# A helical minibinder on an archaeal Mut7-C RNAse domain

The target is a Mut7-C RNAse domain-containing protein from Archaea, possibly one domain of a longer chain. The structures and binding effects described here were all computed; none was measured.

Target sequence: MADRPKFSVDEMLGSLARWLRIMGYDTIYHRDQSDTEIVNTAWEEGRFLLTRDKELAFRAGDGGLFIEDDDVMGQLKQVSKLLGLTLDESLTRCTMCNGELETLSPKEAEELVPEGALKNNDEFFRCMRCGKVYWKGTHWVDIRARLESVD

Starting design: GLKEAERYLKEAKKEVKKVEKAIDAGLGSKKRRERIRREAKEALKKIKKVEKEVKKAAKDPEVQKMYMWRLNMGALALDLRLRAFLRKLQ

Computed backbone of the complex, before any changes:
Amino acid sequence: MADRPKFSVDEMLGSLARWLRIMGYDTIYHRDQSDTEIVNTAWEEGRFLLTRDKELAFRAGDGGLFIEDDDVMGQLKQVSKLLGLTLDESLTRCTMCNGELETLSPKEAEELVPEGALKNNDEFFRCMRCGKVYWKGTHWVDIRARLESVD
Amino acid sequence: GLKEAERYLKEAKKEVKKVEKAIDAGLGSKKRRERIRREAKEALKKIKKVEKEVKKAAKDPEVQKMYMWRLNMGALALDLRLRAFLRKLQ
């Protein structure tokens, strides 16, 4: 089974980074870093570099992709065309900080999750880095539908 | 070494483009789908040769790591793209 790719995303592509994380991809969102710092991180960690900077994309060669579309769904379509992106339904990545998610026990969920979400959902997750809580609410149906149009 | 890996990657890129063009032209008959599937699997074998040559070069501490990274990512991208094509062919 081919490994899921990891990404480095430059500061102009924040929405793309969040959507890649929604799909379950390990994605670094680079801010306030030089081109050299970004490229070094990408090669040291084995990441595809996604950028709207033509010079940076040229420097990366086959290690990068110049992102053409302004719209995030078009951007995802471009990346998926190259890499065959898939949605990981198991919720593994924090959309805010890229941390790994862990499943909450029922007791932990009762303490951390709003009552409405507890009533309507049976699985809850917490980011091990930043503590943000996630679940597959009604928005997940919309997320899945939007991602189906990317293929 | 890395020069050999680059040669295999260039060849694999050509093969992937042929597979893509064949798919864009339509999948057609069962016989045509089987031929496209076979061509995709042959391209995957060439991508494995890229990976093998990069791993051999990585044992040399003086190897150009950025060049190695670009080859690995290129190979990974082609591998993933071919696997997506194979999913369309069943």

The starting design is a 90-residue helical minibinder that meets the target mostly through its third helix. In the model, the binder's Trp69 sits at the centre, against the target's Ala42, Trp43, Ala60 and Gly63, with side-chain hydrogen bonds to the backbone of Ala42 and Arg47. The binder's Met73 follows, over Gly46, Arg47, Phe48 and Gly63. Further along the helix, Leu76, Ala77 and Leu80 cover a greasy patch made by the target's Pro5, Phe48, Leu82 and Leu83. From helix 1, the binder's Lys13 forms a salt bridge with the target's Asp62.

## 1. R83E

The R83E change seems to hurt, with predicted binding plainly worse than the starting design's. Arg83, on helix 3, had only grazed the target's Ala2. Glu83 gained more contact, lying against Met1 and hydrogen-bonding to the backbone of Ala2, while the binder's Arg7 picked up a salt bridge with the target's Asp3. Those gains did not pay off. One possible reason is charge: the edit puts an acid where a base had been, near an acidic target residue. The starting design stayed the best design so far.

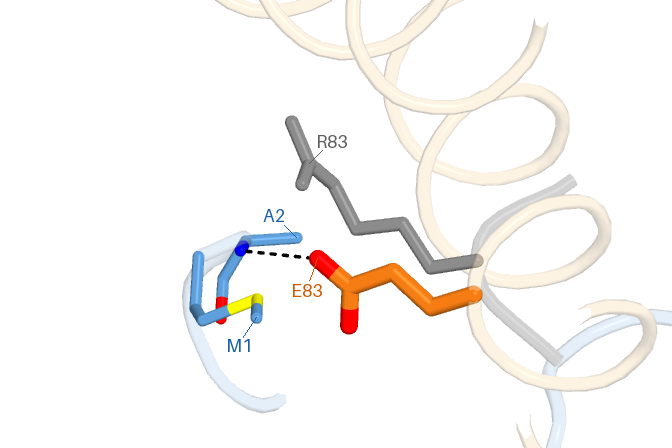
Close-up of R83E, with the old side chain in gray, the new one in orange, and the target's Met1 and Ala2 in blue. The close-ups each come from a single predicted structure, whose polar contacts are dashed; the text goes by what most predictions agree on, which may be fewer bonds.

## 2. W69V

Adding W69V to the binder should make binding much weaker, according to the prediction. Trp69 had filled the middle of the interface, touching four target residues and hydrogen-bonding to the backbone of two. For Val69 the model gave no reliable placement, so its contacts can't be compared. Valine is much smaller and has no side-chain hydrogen-bonding group, which probably leaves this spot poorly filled. The edit was dropped.

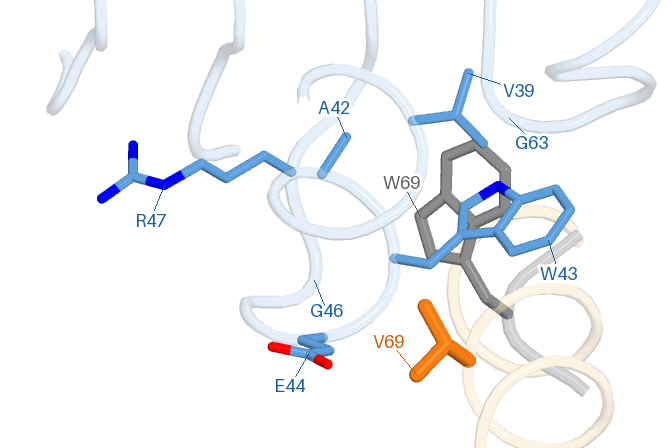
Close-up of W69V, showing the target's Val39, Ala42, Trp43, Glu44, Gly46, Arg47 and Gly63.

## 3. D79K

Against the best design so far, D79K is predicted to leave a better binder, by a clear step. Asp79, on helix 3, had made only slight contact with the target's Ala2. Lys79 formed a salt bridge with the target's Asp3, although the binder's Arg70 lost its packing on Ala60. The likely reason is simple: a positive side chain suits an acidic neighbour better than a negative one does. D79K was kept, and the next mutants were built on it.

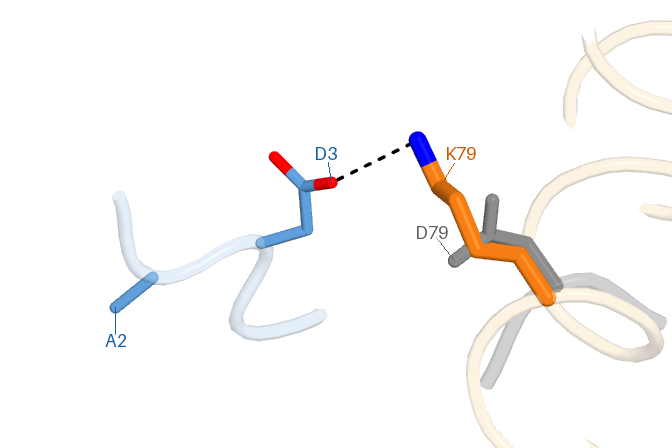
Close-up of D79K, showing the target's Ala2 and Asp3.

## 4. L80N

In the modelling, the binder bearing L80N underperformed the best design so far by a wide margin. Leu80 had rested on the target's Pro5 and Leu83. Asn80 kept Leu83, lost Pro5, and gained a hydrogen bond to the backbone of Asp3. That bond apparently did not make up for putting a polar side chain on a greasy surface. The edit was not carried forward.

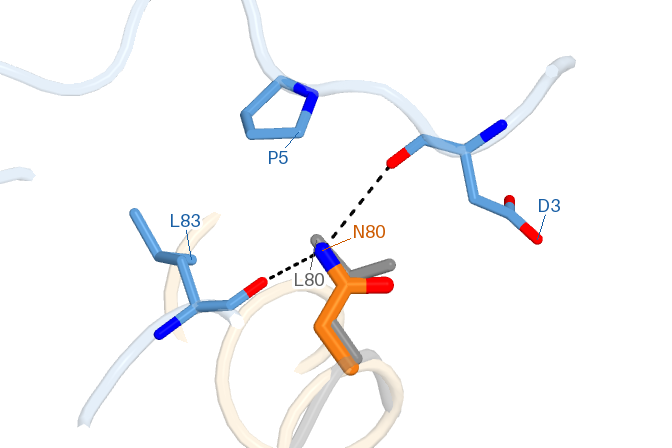
Close-up of L80N, showing the target's Asp3, Pro5 and Leu83.

## 5. W69Y

The W69Y change seems to hurt, and the predicted loss is plain, though smaller than valine's at this position. Tyr69 still covered the target's Ala42, Trp43, Ala60 and Gly63, added Gly46, and kept a hydrogen bond to the backbone of Arg47. The one to the backbone of Ala42 was gone. Nearby, Leu76 let go of Pro5 and Ala77 let go of Leu82. Tyrosine is aromatic but smaller than tryptophan, so it probably fills the site less completely. Trp69 stayed.

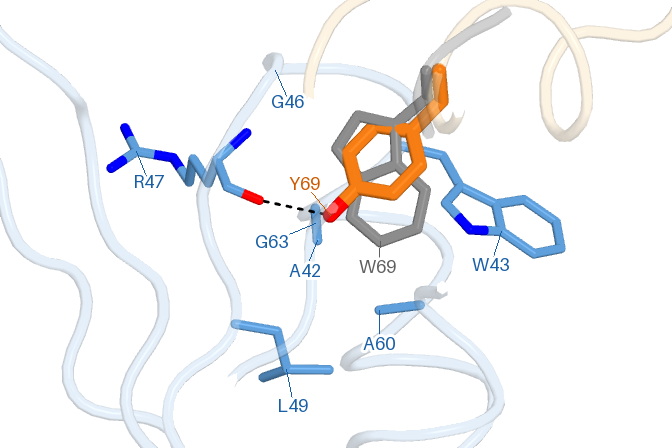
Close-up of W69Y, showing the target's Ala42, Trp43, Gly46, Arg47, Leu49, Ala60 and Gly63.

## 6. M73N

Adding M73N to the binder should make binding weaker, a plain step down in the prediction. Met73 had lain across the target's Gly46, Arg47, Phe48 and Gly63. Asn73 kept only Phe48 and Gly63 as packing partners, while gaining hydrogen bonds to the backbone of Arg47 and Gly63. Asparagine is shorter than methionine, and that lost reach may have cost more than the new bonds returned. The best design so far kept Met73.

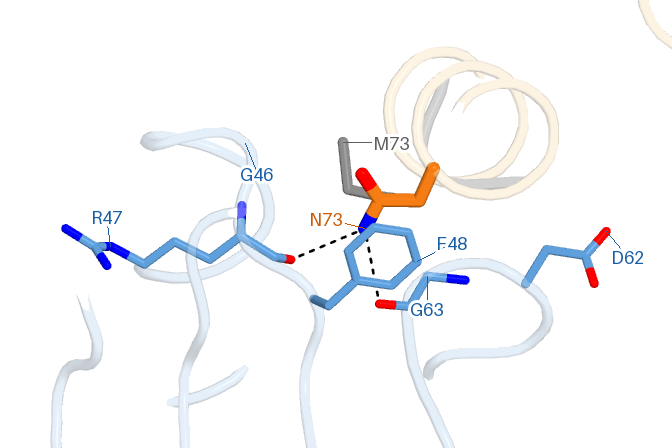
Close-up of M73N, showing the target's Gly46, Arg47, Phe48, Asp62 and Gly63.

## 7. L80I

Against the best design so far, L80I is predicted to leave a far poorer binder. Yet Ile80 touched the same two target residues as Leu80, Pro5 and Leu83, so the contacts don't explain the drop. The two side chains are equally greasy and differ only in where they branch, which suggests that shape matters here. Leu80 was retained.

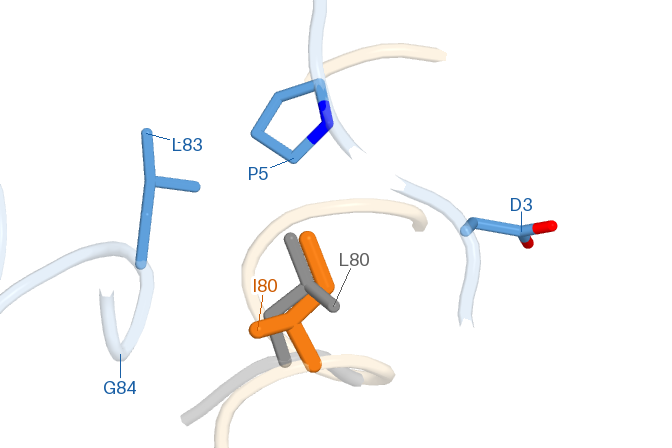
Close-up of L80I, showing the target's Asp3, Pro5, Leu83 and Gly84.

## 8. M73F

In the modelling, the binder bearing M73F underperformed the best design so far by a wide margin. Met73 had four packing partners on the target, but Phe73 could not be placed reliably, so there are no new contacts to read. A rigid aromatic ring may simply fit this spot less well than a slim, flexible chain. Met73 stayed in place.

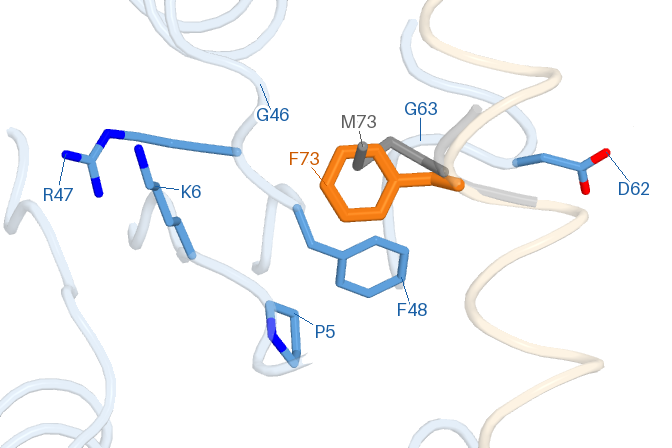
Close-up of M73F, showing the target's Pro5, Lys6, Gly46, Arg47, Phe48, Asp62 and Gly63.

## 9. M73Q and G74A

Made together, the M73Q and G74A changes seem to help, and the predicted gain is clear. Gln73 kept the target's Phe48 and Gly63 but gave up Gly46 and Arg47; Ala74, like Gly74 before it, only brushed Asp62. Around them, charges regrouped. The binder's Arg7 paired with the target's Asp3, and Arg70 replaced Lys13 as the partner of Asp62. The binder's Glu11 also came near Asp3, an unfavourable pairing of like charges. Glutamine is about as long as methionine, which may be why it is tolerated, but no mutant separates the two edits. Both were carried forward.

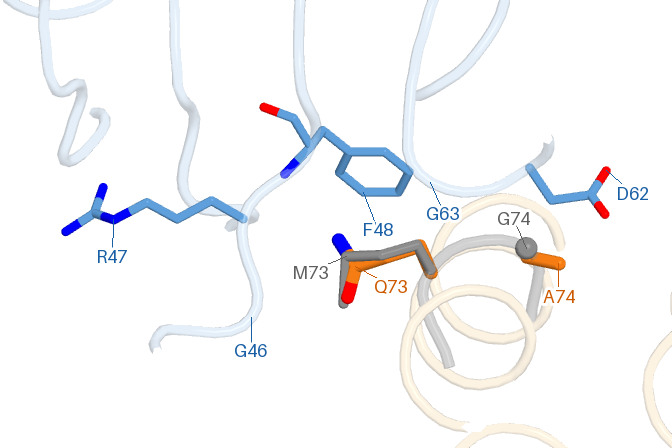
Close-up of M73Q and G74A, showing the target's Gly46, Arg47, Phe48, Asp62 and Gly63.

## 10. R83E

Adding R83E to the binder, this time on the newer background, should make binding much weaker, by the prediction. Neither Arg83 nor Glu83 held a steady contact with the target here. Elsewhere, Arg7 lost its salt bridge with Asp3, and Lys13 took over from Arg70 at Asp62. As before, an added negative charge near the acidic Asp3 is a plausible cause, but not a proven one. Arg83 was kept.

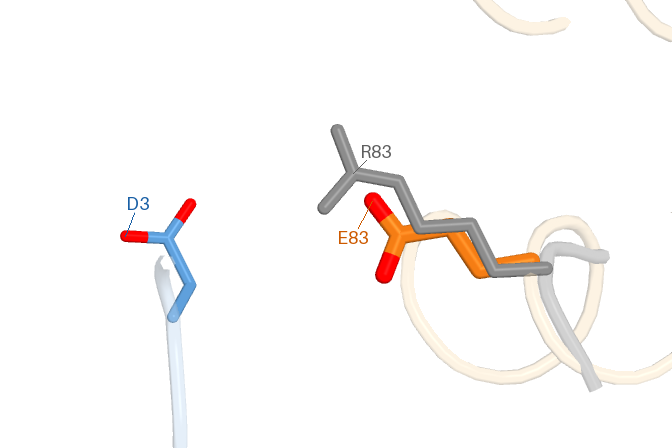
Close-up of R83E on the later design, showing the target's Asp3.

## 11. Q73W

Against the best design so far, Q73W is predicted to leave a far poorer binder. Trp73 touched more of the target than Gln73 had, adding Pro5, Gly46 and Arg47 to Phe48 and Gly63, along with a hydrogen bond to the backbone of Arg47. Meanwhile Trp69 lost its hydrogen bond to the backbone of Ala42, and Arg7 lost Asp3. The bulky side chain may have gained its own contacts at its neighbours' expense. Gln73 remained.

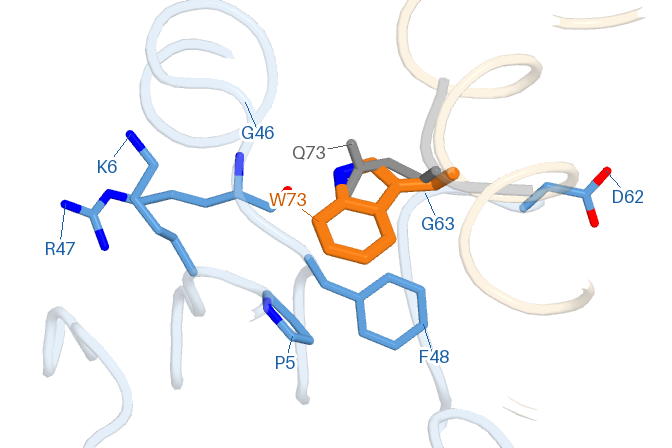
Close-up of Q73W, showing the target's Pro5, Lys6, Gly46, Arg47, Phe48, Asp62 and Gly63.

## 12. Q73V

In the modelling, the binder bearing Q73V underperformed the best design so far by a wide margin. Val73 packed against the same target residues as Gln73, Phe48 and Gly63. The salt bridges from Arg7 to Asp3 and from Arg70 to Asp62 disappeared, while Lys13 regained Asp62. Valine is shorter than glutamine, so reduced reach is a reasonable guess, though the direct contacts don't show it. Gln73 remained again.

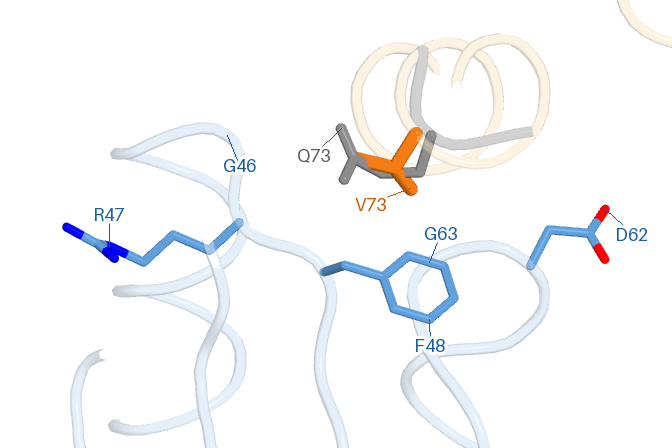
Close-up of Q73V, showing the target's Gly46, Arg47, Phe48, Asp62 and Gly63.

## 13. L76A

The L76A change seems to hurt badly, according to the prediction. Leu76 had packed on the target's Pro5; Ala76 lost that contact and came only marginally close to Phe48. Arg7's salt bridge with Asp3 went too. Alanine is probably too small to cover this greasy surface. Leu76 stayed.

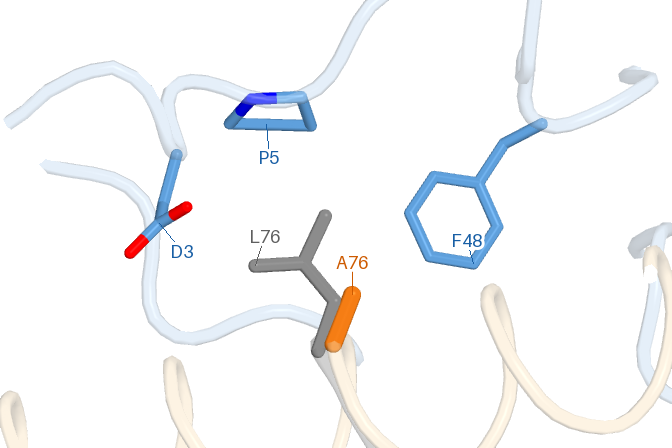
Close-up of L76A, showing the target's Asp3, Pro5 and Phe48.

## 14. E62S

Adding E62S to the binder should make binding no different, as far as the prediction can tell. Glu62 lies in a loop and had only skimmed the target's Trp43; Ser62 had no steady contact. The charged pairs shuffled all the same, with Lys13 replacing Arg70 at Asp62 and Arg7 leaving Asp3. A side chain with so little contact probably has little to lose. The edit was not adopted.

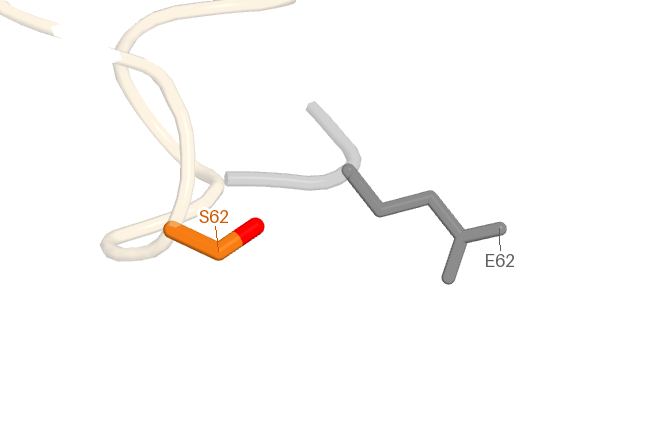
Close-up of E62S, with the old binder laid onto the new pose and no target residue close enough to be drawn.

## 15. A43L

Against the best design so far, A43L is predicted to leave a better binder, by a clear step. Position 43 is on helix 2, and neither Ala43 nor Leu43 held a steady contact with the target. Elsewhere, the binder's Lys65 settled on Trp43, and Arg70 exchanged its salt bridge with Asp62 for hydrogen bonds to the backbone of Arg59 and Ala60. Trp69 lost its bond to the backbone of Ala42. These shifts don't clearly explain the gain; a larger greasy side chain might steady the binder itself. A43L was kept.

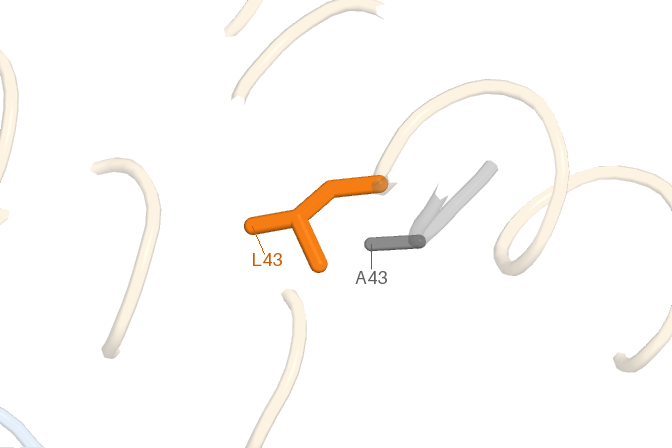
Close-up of A43L, with the old binder laid onto the new pose and no target residue close enough to be drawn.

## 16. W69H and R81Y

In the modelling, the binder bearing both W69H and R81Y underperformed the best design so far by a wide margin. Trp69 had held the centre of the interface, and Arg81 had packed on the target's Leu82. Neither His69 nor Tyr81 could be placed reliably. Histidine is smaller than tryptophan, which may have left the centre underfilled, but the two edits can't be separated. Neither was kept.

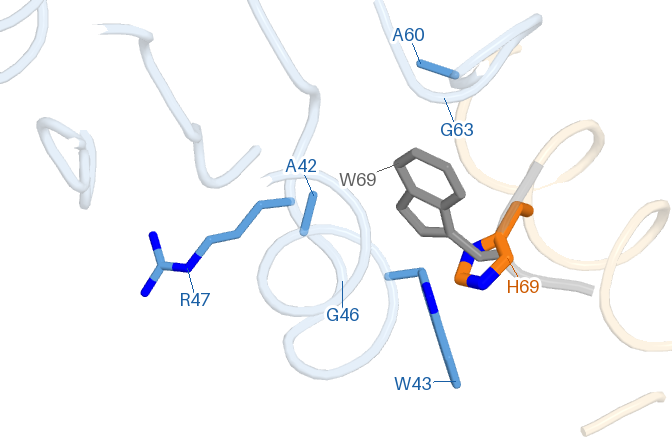
Close-up of W69H, with the mutant laid onto the earlier design's pose and the target's Ala42, Trp43, Gly46, Arg47, Ala60 and Gly63 shown.

## The design that came out best

The best design overall carries D79K, M73Q, G74A and A43L, and is predicted to bind far better than the starting design.

Final design: GLKEAERYLKEAKKEVKKVEKAIDAGLGSKKRRERIRREAKELLKKIKKVEKEVKKAAKDPEVQKMYMWRLNQAALALKLRLRAFLRKLQ

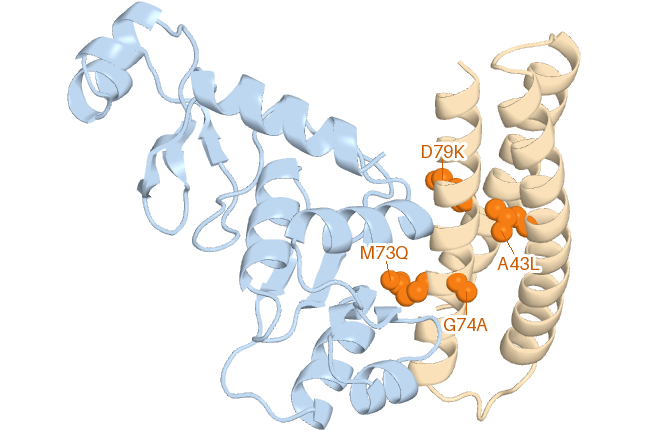
The whole final complex, with the target in pale blue, the binder in pale orange, and the side chains that differ from the start as orange spheres.

## What this target wants from a binder

The predictions favor a third helix that lays a large aromatic residue and a run of greasy ones across the target. Position 69 carries the centre and favors tryptophan: tyrosine lost ground, valine lost far more, and histidine failed in company with another edit. Positions 76 and 80 meet the patch around the target's Pro5, Phe48 and Leu83, and both favor leucine. Alanine was too little at 76, and at 80 neither polar asparagine nor even isoleucine would do.

Position 73 seems to want a long, slim side chain. Glutamine did well there, though only alongside G74A, while asparagine, valine, phenylalanine and tryptophan all fell short. Extra contacts did not rescue the tryptophan, a reminder that touching more of the target is not the same as binding it better.

Near the target's Asp3, the predictions favor positive charge: lysine helped at 79, and glutamate hurt at 83 on both backgrounds. The salt bridges to Asp62 are a weaker guide, since they changed partners in mutants that gained, lost or stayed level. Finally, A43L suggests that positions away from the interface deserve attention too, even when the contacts can't say why.